Fitting a helical minibinder to a DUF3006 domain

This site mixes greasy and charged chemistry. Isoleucine, methionine and leucine lie among lysines and arginines on a helical face, next to strands and a loop that carry acidic groups. A binder has to cover the hydrocarbon while leaving each charge either water or a partner. The target is a DUF3006 domain-containing protein from Bacillaceae, and the binder has 78 residues in three helices. Every structure and effect here comes from prediction, with no binding measured.

Target: MVKGVLDRIVDQHKAVILVESLGKEFVIDTAQLPLTSIEGTWFIIKMEGNTIKSIDIDHEQTSNAKQSIAEKMQKLRGNKKSSRFKRGER

Starting binder: SEEERRRRFEELKERIKIVLKAMRAVARAAGEADNSIIAIYLLRELEALGDSASIEELESMLADYENYLEEMKKEAAQ

Co-folded model of the target and the binder:
């Protein structure tokens, strides 16, 4: 059992899933994705050999990843300072 | 002038897109899924802004995203 993340959807039909533990990408039909999957959704993937046997949403890791991404995006957008020095101040 | 401001707006929007696409590319090469997904979300936000964003907002976005991209490049070079 391995974990993967939906990286992107291409040609409206192909889902690219990144599996870090295997160090590779899988391309599957979007019809194989759980119903609510979007970019950034994490999955628990059951492998049988080199074949995906099942793919289910990892709700806990998806929630944790959403939180981590939101924090990084807030830092990215909220990195402006109200001080007189915009850059170089450390 | 108004015409110069419209041209500047479109230039900034296009430059931001280029930076975000580069951000995604660097993240993919480094194997950093969070940063790749962040770049995708930021591209969607840019398209959703439409004409509601001010030039000052776009300039701030460009500067912030360029800074983030540079930090990603430094870490990837280590």
């Amino acid at each position: 059992m391995v974990k993967g993340v939906l990286d992107r959807i291409v040609d409206q039909h192909k889902a690219v899933i990144l599996v870090e533990s295997l160090g590779k990408e899988f391309v599957i039909d979007t019809a194989q994705l759980p119903l609510t999957s979007i970019e950034g959704t994490w999955f628990i993937i059951k492998m049988e050999g080199n074949t995906i046997k099942s793919i289910d949403i990892d709700h806990e890791q998806t929630s944790n990843a959403k939180q981590s991404i939101a924090e990084k995006m807030q830092k990215l957008r909220g990195n402006k300072k109200s001080s007189r020095f915009k850059r170089g101040e450390r | 002038s108004e015409e110069e401001r419209r041209r500047r707006f479109e230039e900034l929007k296009e430059r931001i897109k280029i930076v975000l696409k580069a951000m995604r590319a660097v993240a993919r090469a480094a194997g950093e899924a969070d940063n790749s997904i962040i770049a995708i979300y930021l591209l969607r936000e840019l398209e959703a802004l439409g004409d509601s964003a001010s030039i000052e907002e776009l300039e701030s976005m460009l500067a912030d995203y360029e800074n983030y991209l540079e930090e990603m490049k430094k870490e990837a070079a280590q």

At the outset, the binder's second helix supplies most contacts. Its first helix reaches the target's strands, and its third meets target L76. Each variant is compared with the parent sequence, meaning the best design so far, and changes always refer to binder residues.

The first variant combines A22L and N35D. A22, in the first helix, has no steady target contact, and N35, in the second, only grazes target K72. Predicted affinity is lower. No reliable pose emerges, so there is no evidence that aspartate pairs with the lysine, and either change could be responsible.

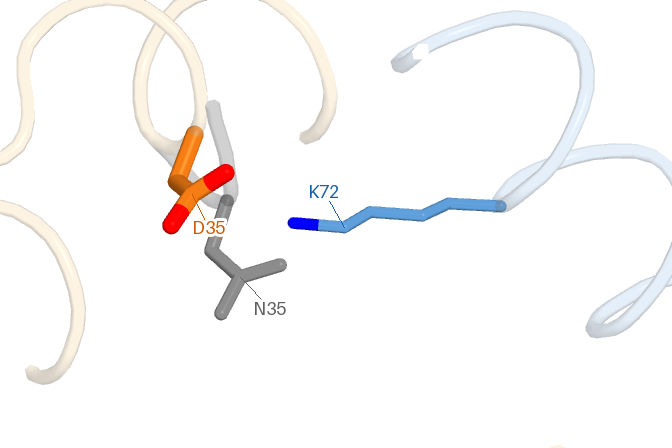
N35D near target K72, overlaid on the parent's pose, with the old side chain gray, the new one orange and target residues blue. Each close-up shows one of several predicted models, with close polar atoms joined by dashes; a bond that most other predictions lack is treated as absent in the text.

Y41H and Y68E replace two binder tyrosines. Y41 hydrogen-bonds to the backbone of target E39 and rests on target M73, while Y68 lies against target L76. The pair is predicted to impair binding, and the binder's placement becomes uncertain. Glutamate is a poor partner for leucine, which may contribute.

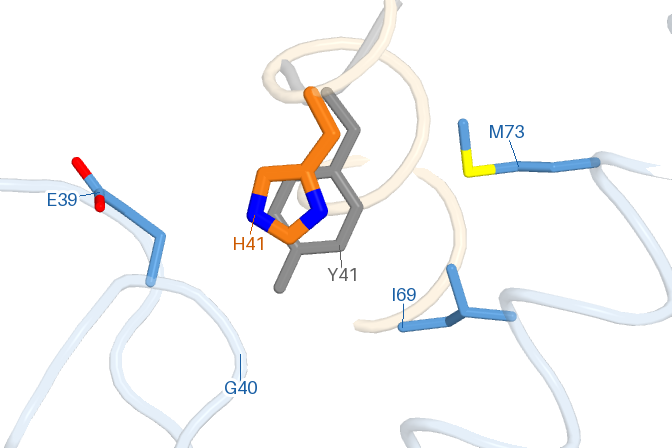
Y41H overlaid on the parent's pose, with target E39, G40, I69 and M73.

I40S and Y41L alter neighbors in the second helix, where I40 presses on target D7 and Y41 spans target E39 and M73. Predicted affinity is much higher, and this becomes the parent sequence. S40 hydrogen-bonds to D7, while L41 and binder I37 pack against E39; binder R24 gives up its salt bridge to D7. A hydroxyl plausibly suits a carboxylate better than hydrocarbon does, though the two changes share the credit.

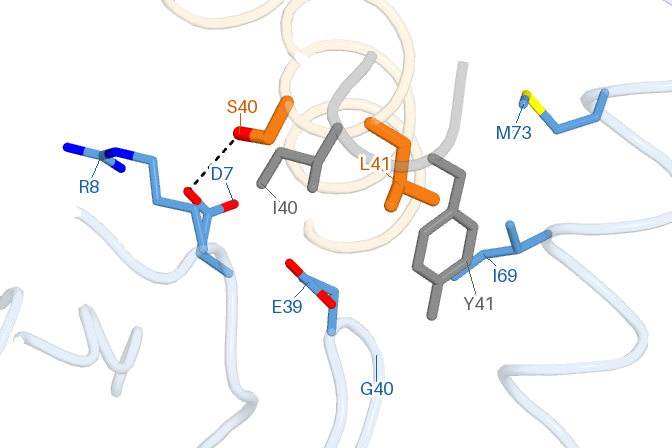
I40S and Y41L with target D7, R8, E39 and M73.

Next come I37Q and Y68F. Binder I37 sits among target V5, E39, G40 and I69, and binder Y68 covers target L76. The variant is expected to be a much weaker binder and has no dependable pose. An amide may be hard to satisfy in the largely nonpolar niche of I37, but the lost tyrosine hydroxyl could also matter.

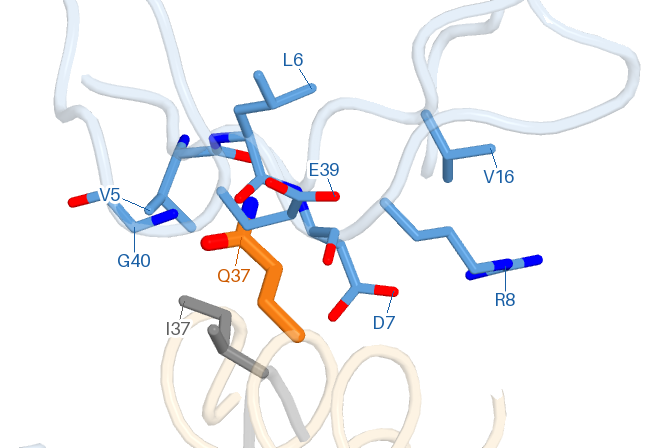
I37Q overlaid on the parent's pose, with target V5, D7, E39 and G40.

E32D shortens a loop residue with no lasting target contact, and E45L replaces the second-helix glutamate that pairs with target R77. The modelled interface deteriorates sharply, leaving no trustworthy arrangement of the chains. Leucine cannot form that salt bridge, which makes E45L the likelier cause.

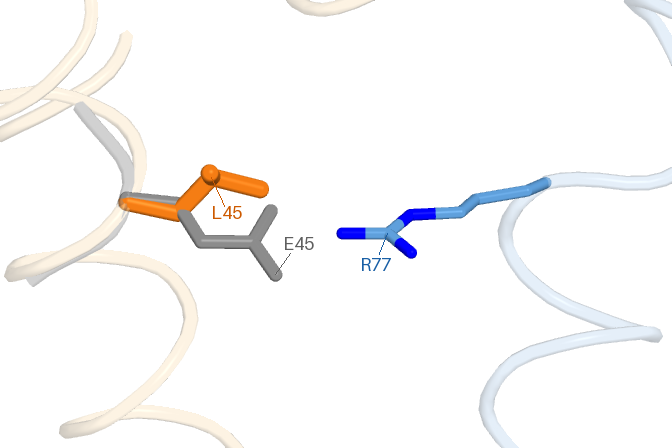
E45L overlaid on the parent's pose beside target R77.

L42T is tried alone, at a second-helix leucine that lies across target M73 and L76. Predicted affinity falls. Threonine reaches L76 but not M73, and binder D34 loses its salt bridge to target K72. Binder I38 and Y68 pick up contacts with target L76 and K75, respectively, yet the shorter, more polar side chain probably covers this greasy patch less well.

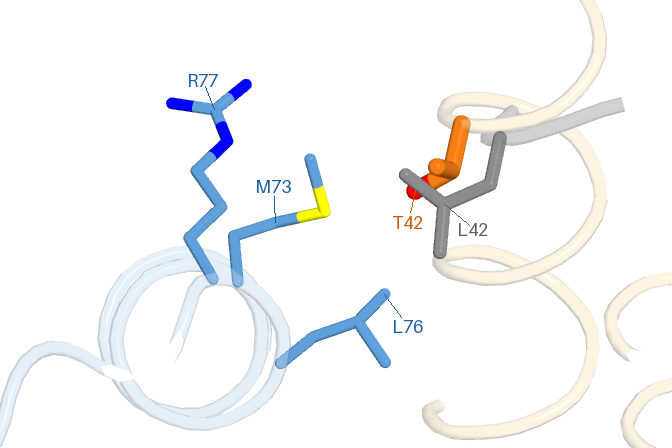
L42T with target M73, L76 and R77.

N35W and E56Y add two aromatic rings. Binder N35 brushes target K72, while E56, in the third helix, has no regular partner on the target. This variant is expected to be a weaker binder. W35 lies along K72 and Y56 stays clear, but binder R28 loses its salt bridge to target D7, and binder A33 leaves target W42. Binder S40 switches to the backbone of D7. The added bulk may shift the binder's seating.

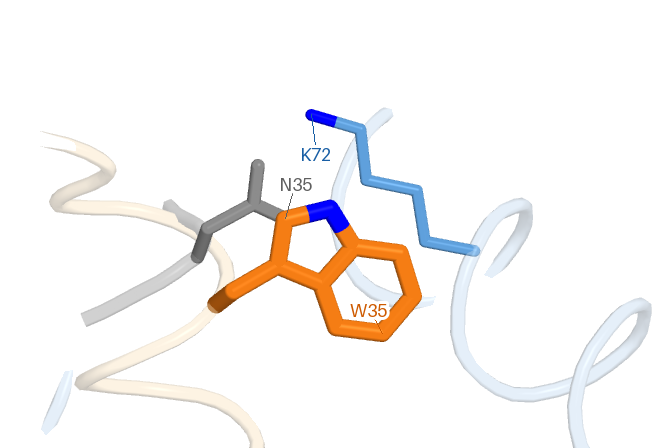
N35W beside target K72.

D34F and D64L exchange two binder aspartates for hydrophobic residues. D34 hydrogen-bonds to target S68, touches I69 and pairs with K72; D64, in the third helix, only skims target L76, R77 and K80. Predicted affinity is far lower. F34 packs against S68, I69 and K72, and L64 against L76, but the polar bonds of D34 are gone, as is the bridge from binder R28 to target D7. Packing seems a poor substitute for negative charge along this basic helix.

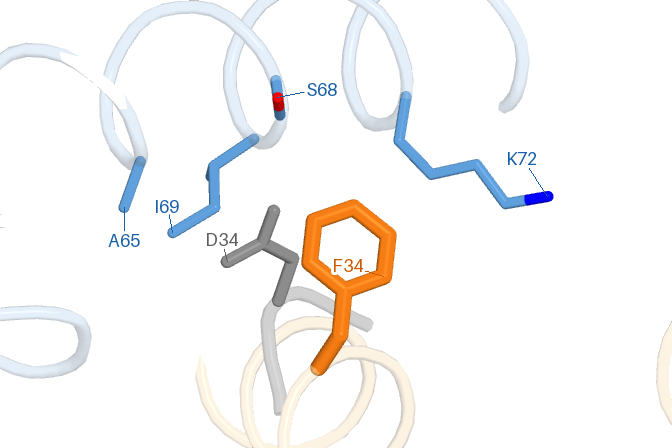
D34F with target A65, S68, I69 and K72.

Y68F by itself removes just the hydroxyl from the binder ring lying on target L76. The change is predicted to impair binding. F68 still touches L76, but binder L42 no longer does, and binder D34 loses its bridge to target K72. The hydroxyl may help position the helices, although it has no identified target partner in the parent sequence.

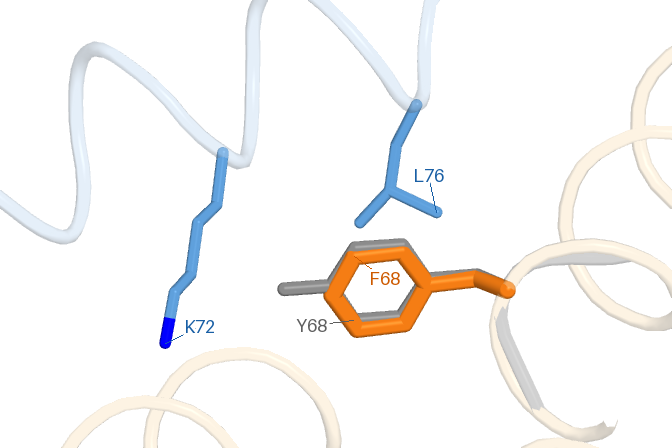
Y68F with target K72 and L76, the parent binder overlaid on the variant's pose.

I37L is paired with I55M. Binder I37 contacts target V5, E39, G40 and I69, whereas I55, in the third helix, makes no steady target contact. The modelled interface deteriorates. L37 retains only G40 and I69, binder L41 comes away from E39, and M55 gains no partner. Leucine branches one carbon farther out than isoleucine and may fit less well, though an effect of I55M remains possible.

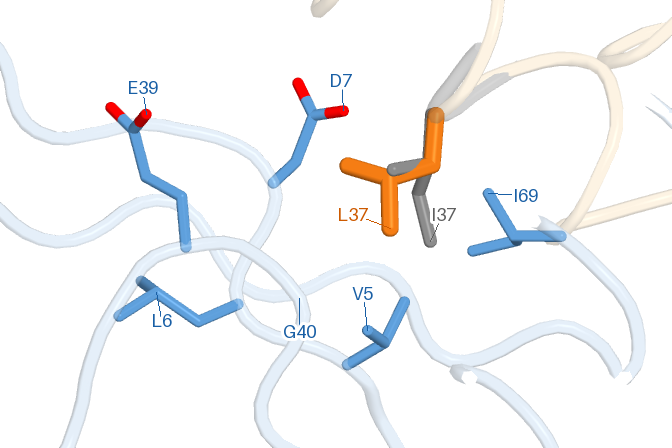
I37L with target V5, E39, G40 and I69.

E59D trims a third-helix glutamate that does not consistently touch the target. Predicted affinity is about the same, and the parent sequence stays. D59 keeps the charge and likewise finds no partner, so length seems to matter little here.

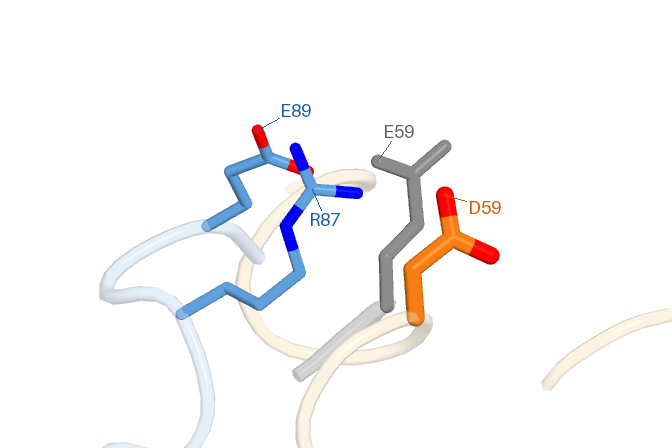
E59D with target R87 and E89.

R28Q and Y65L act on different binder helices. R28, in the first, forms salt bridges with target D7 and E25 despite the like charge of nearby target R8; Y65, in the third, leans on target L76. Together the changes are predicted to impair binding severely, and no clear pose is found. Losing a charge that serves two carboxylates is a plausible cause, but it is not isolated.

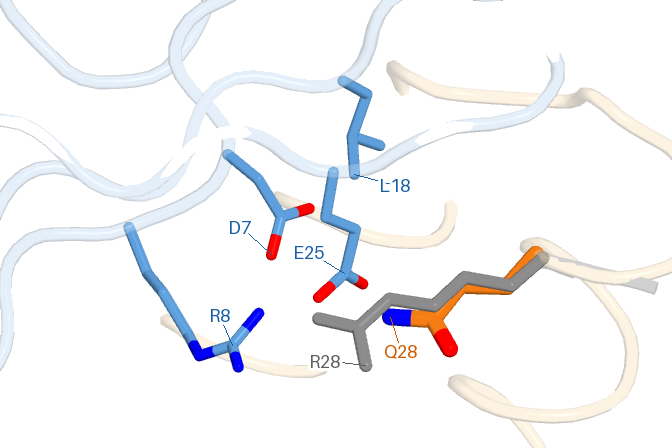
R28Q overlaid on the parent's pose, with target D7, R8, L18 and E25.

I18E puts a charge at a first-helix position without steady target contact, and S40I replaces the serine bonded to target D7. The variant is expected to be a far weaker binder. I40 can only press against D7, and binder I37 loses touch with target E39. This fits a preference for serine at 40, although E18, which stays off the target, might disturb the binder's own fold.

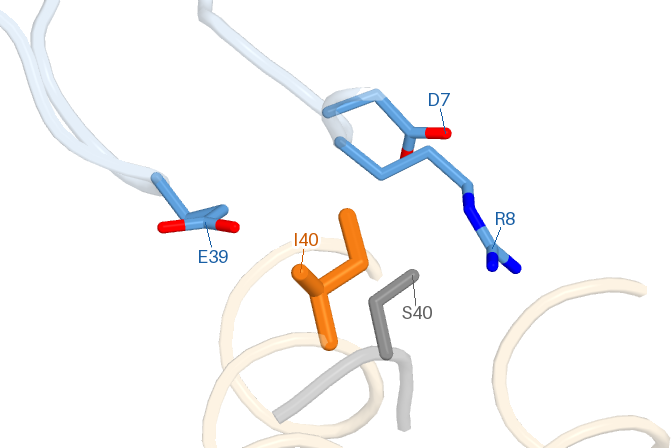
S40I with target D7, R8 and E39.

I37V takes one carbon from the binder side chain nestled among target V5, E39, G40 and I69. The modelled interface improves, and the change is carried forward. V37 keeps all those contacts except V5. Valine retains the branch next to the backbone that leucine and glutamine lack, and its smaller size may ease the approach to G40.

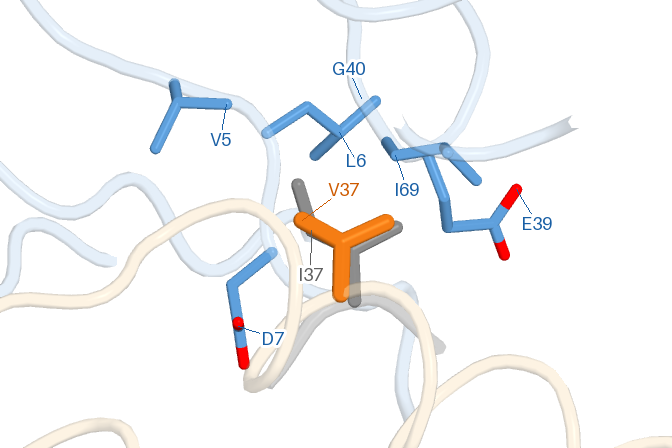
I37V with target V5, E39, G40 and I69.

E45L returns on its own, again replacing the binder's partner for target R77. Predicted affinity is much lower, with no reliable pose. This change is thus enough for a large loss, most likely because the arginine is left without its countercharge.

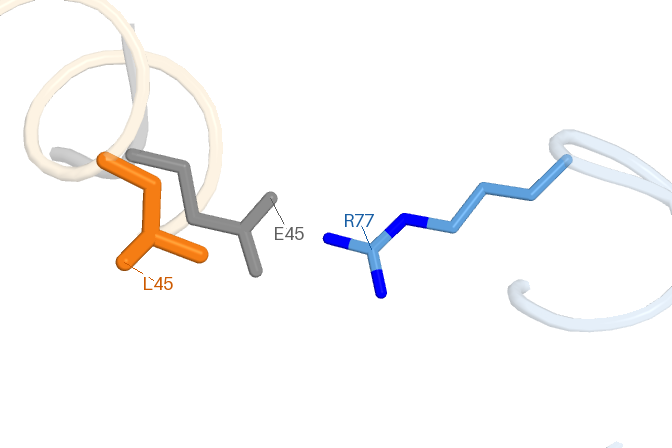
E45L overlaid on the parent's pose, with target R77.

E45Q replaces the same salt-bridging glutamate with its amide, while E57Y alters a third-helix residue with no persistent target contact. The modelled interface deteriorates badly, and the binder again has no settled position. Glutamine keeps the shape but not the charge, so the result agrees with a need for an acid opposite target R77, though E57Y may contribute.

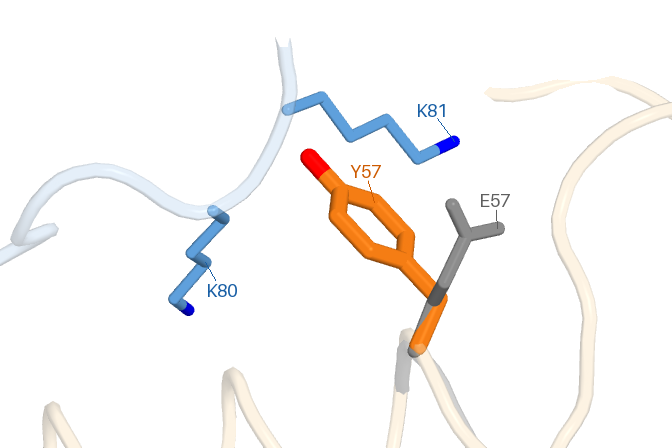
E57Y overlaid on the parent's pose, with target K80 and K81.

M61A and Y65A shrink two residues in the binder's third helix. M61 has no steady target contact, and Y65 rests on target L76. The pair is predicted to improve binding and joins the parent sequence. Neither alanine holds a target contact, but binder D64 now packs on L76. Less bulk may let the helix settle closer. Tyrosine at 65 proves dispensable here, which casts more suspicion on R28Q in the earlier pairing with Y65L.

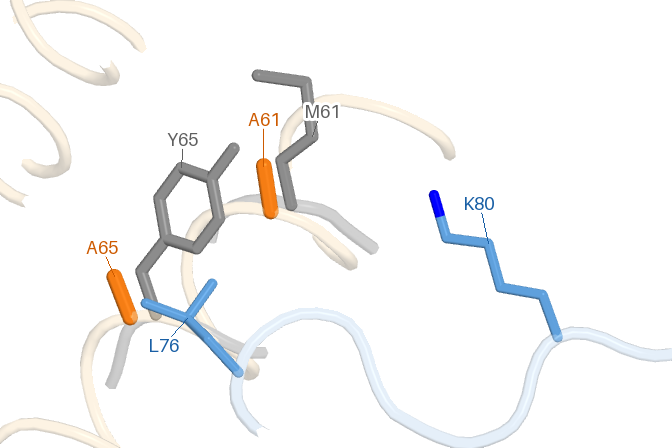
M61A and Y65A with target L76 and K80.

A33P and D64N follow. Binder A33, at the start of the second helix, touches target W42, and binder D64 lies against target L76. Predicted affinity is lower. P33 keeps W42, and N64 packs on L76 and target R77, hydrogen-bonding to the backbone of the latter. Binder D34, however, loses its bridge to target K72, which may outweigh the gains.

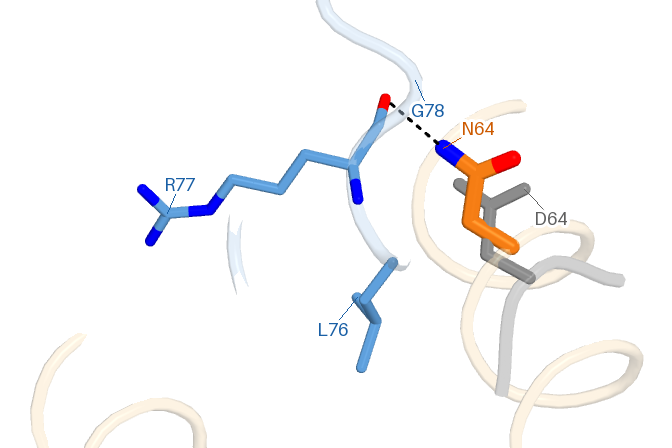
D64N with target L76, R77 and G78.

D64N alone neutralizes that aspartate beside target L76 and leaves binder A33 in place. The result is expected to be a much weaker binder. N64 still packs on L76 and adds a hydrogen bond to its backbone, so the contacts do not explain the loss, or why it is milder with A33P. Attraction to nearby target R77 and K80 may favor aspartate, which would also fit the variant containing D64L.

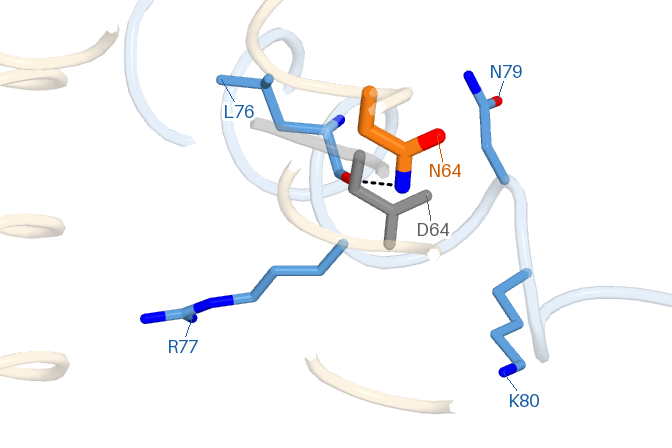
D64N with target L76, R77, N79 and K80.

The best design overall carries I37V, I40S, Y41L, M61A and Y65A. Its predicted affinity is far higher than that of the starting binder, and its interface is modelled with confidence.

Final binder: SEEERRRRFEELKERIKIVLKAMRAVARAAGEADNSVIASLLLRELEALGDSASIEELESALADAENYLEEMKKEAAQ

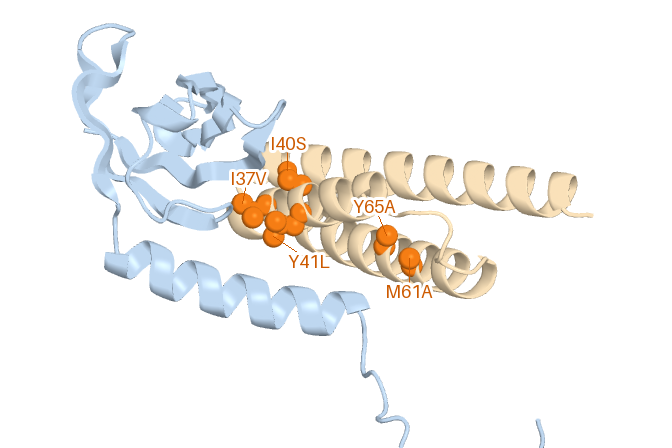
The whole final complex, with the target pale blue, the binder pale orange and side chains that differ from the start as orange spheres.

For this target, the predictions favor a compact nonpolar center bordered by matched charges. The center takes valine at binder position 37, against target G40 and I69, and leucine at 42, across target M73 and L76. Binder I38, never varied, covers target I69, K72 and M73. Tyrosine is preferred to phenylalanine at 68, over target L76. Two further preferences come as pairs: serine at 40, facing target D7, with leucine at 41, and alanines at 61 and 65.

Around that center, the predictions favor acids at binder positions 45 and 64, near target R77. Less directly, they support binder D34 opposite target S68 and K72, and binder R28 opposite target D7 and E25. Binder S36 and R44 bond to target D7 and E39, respectively, but are untested. The changes to avoid are those that neutralize the paired charges or D64, put threonine at 42, or place a large hydrophobic group where a polar bond is available.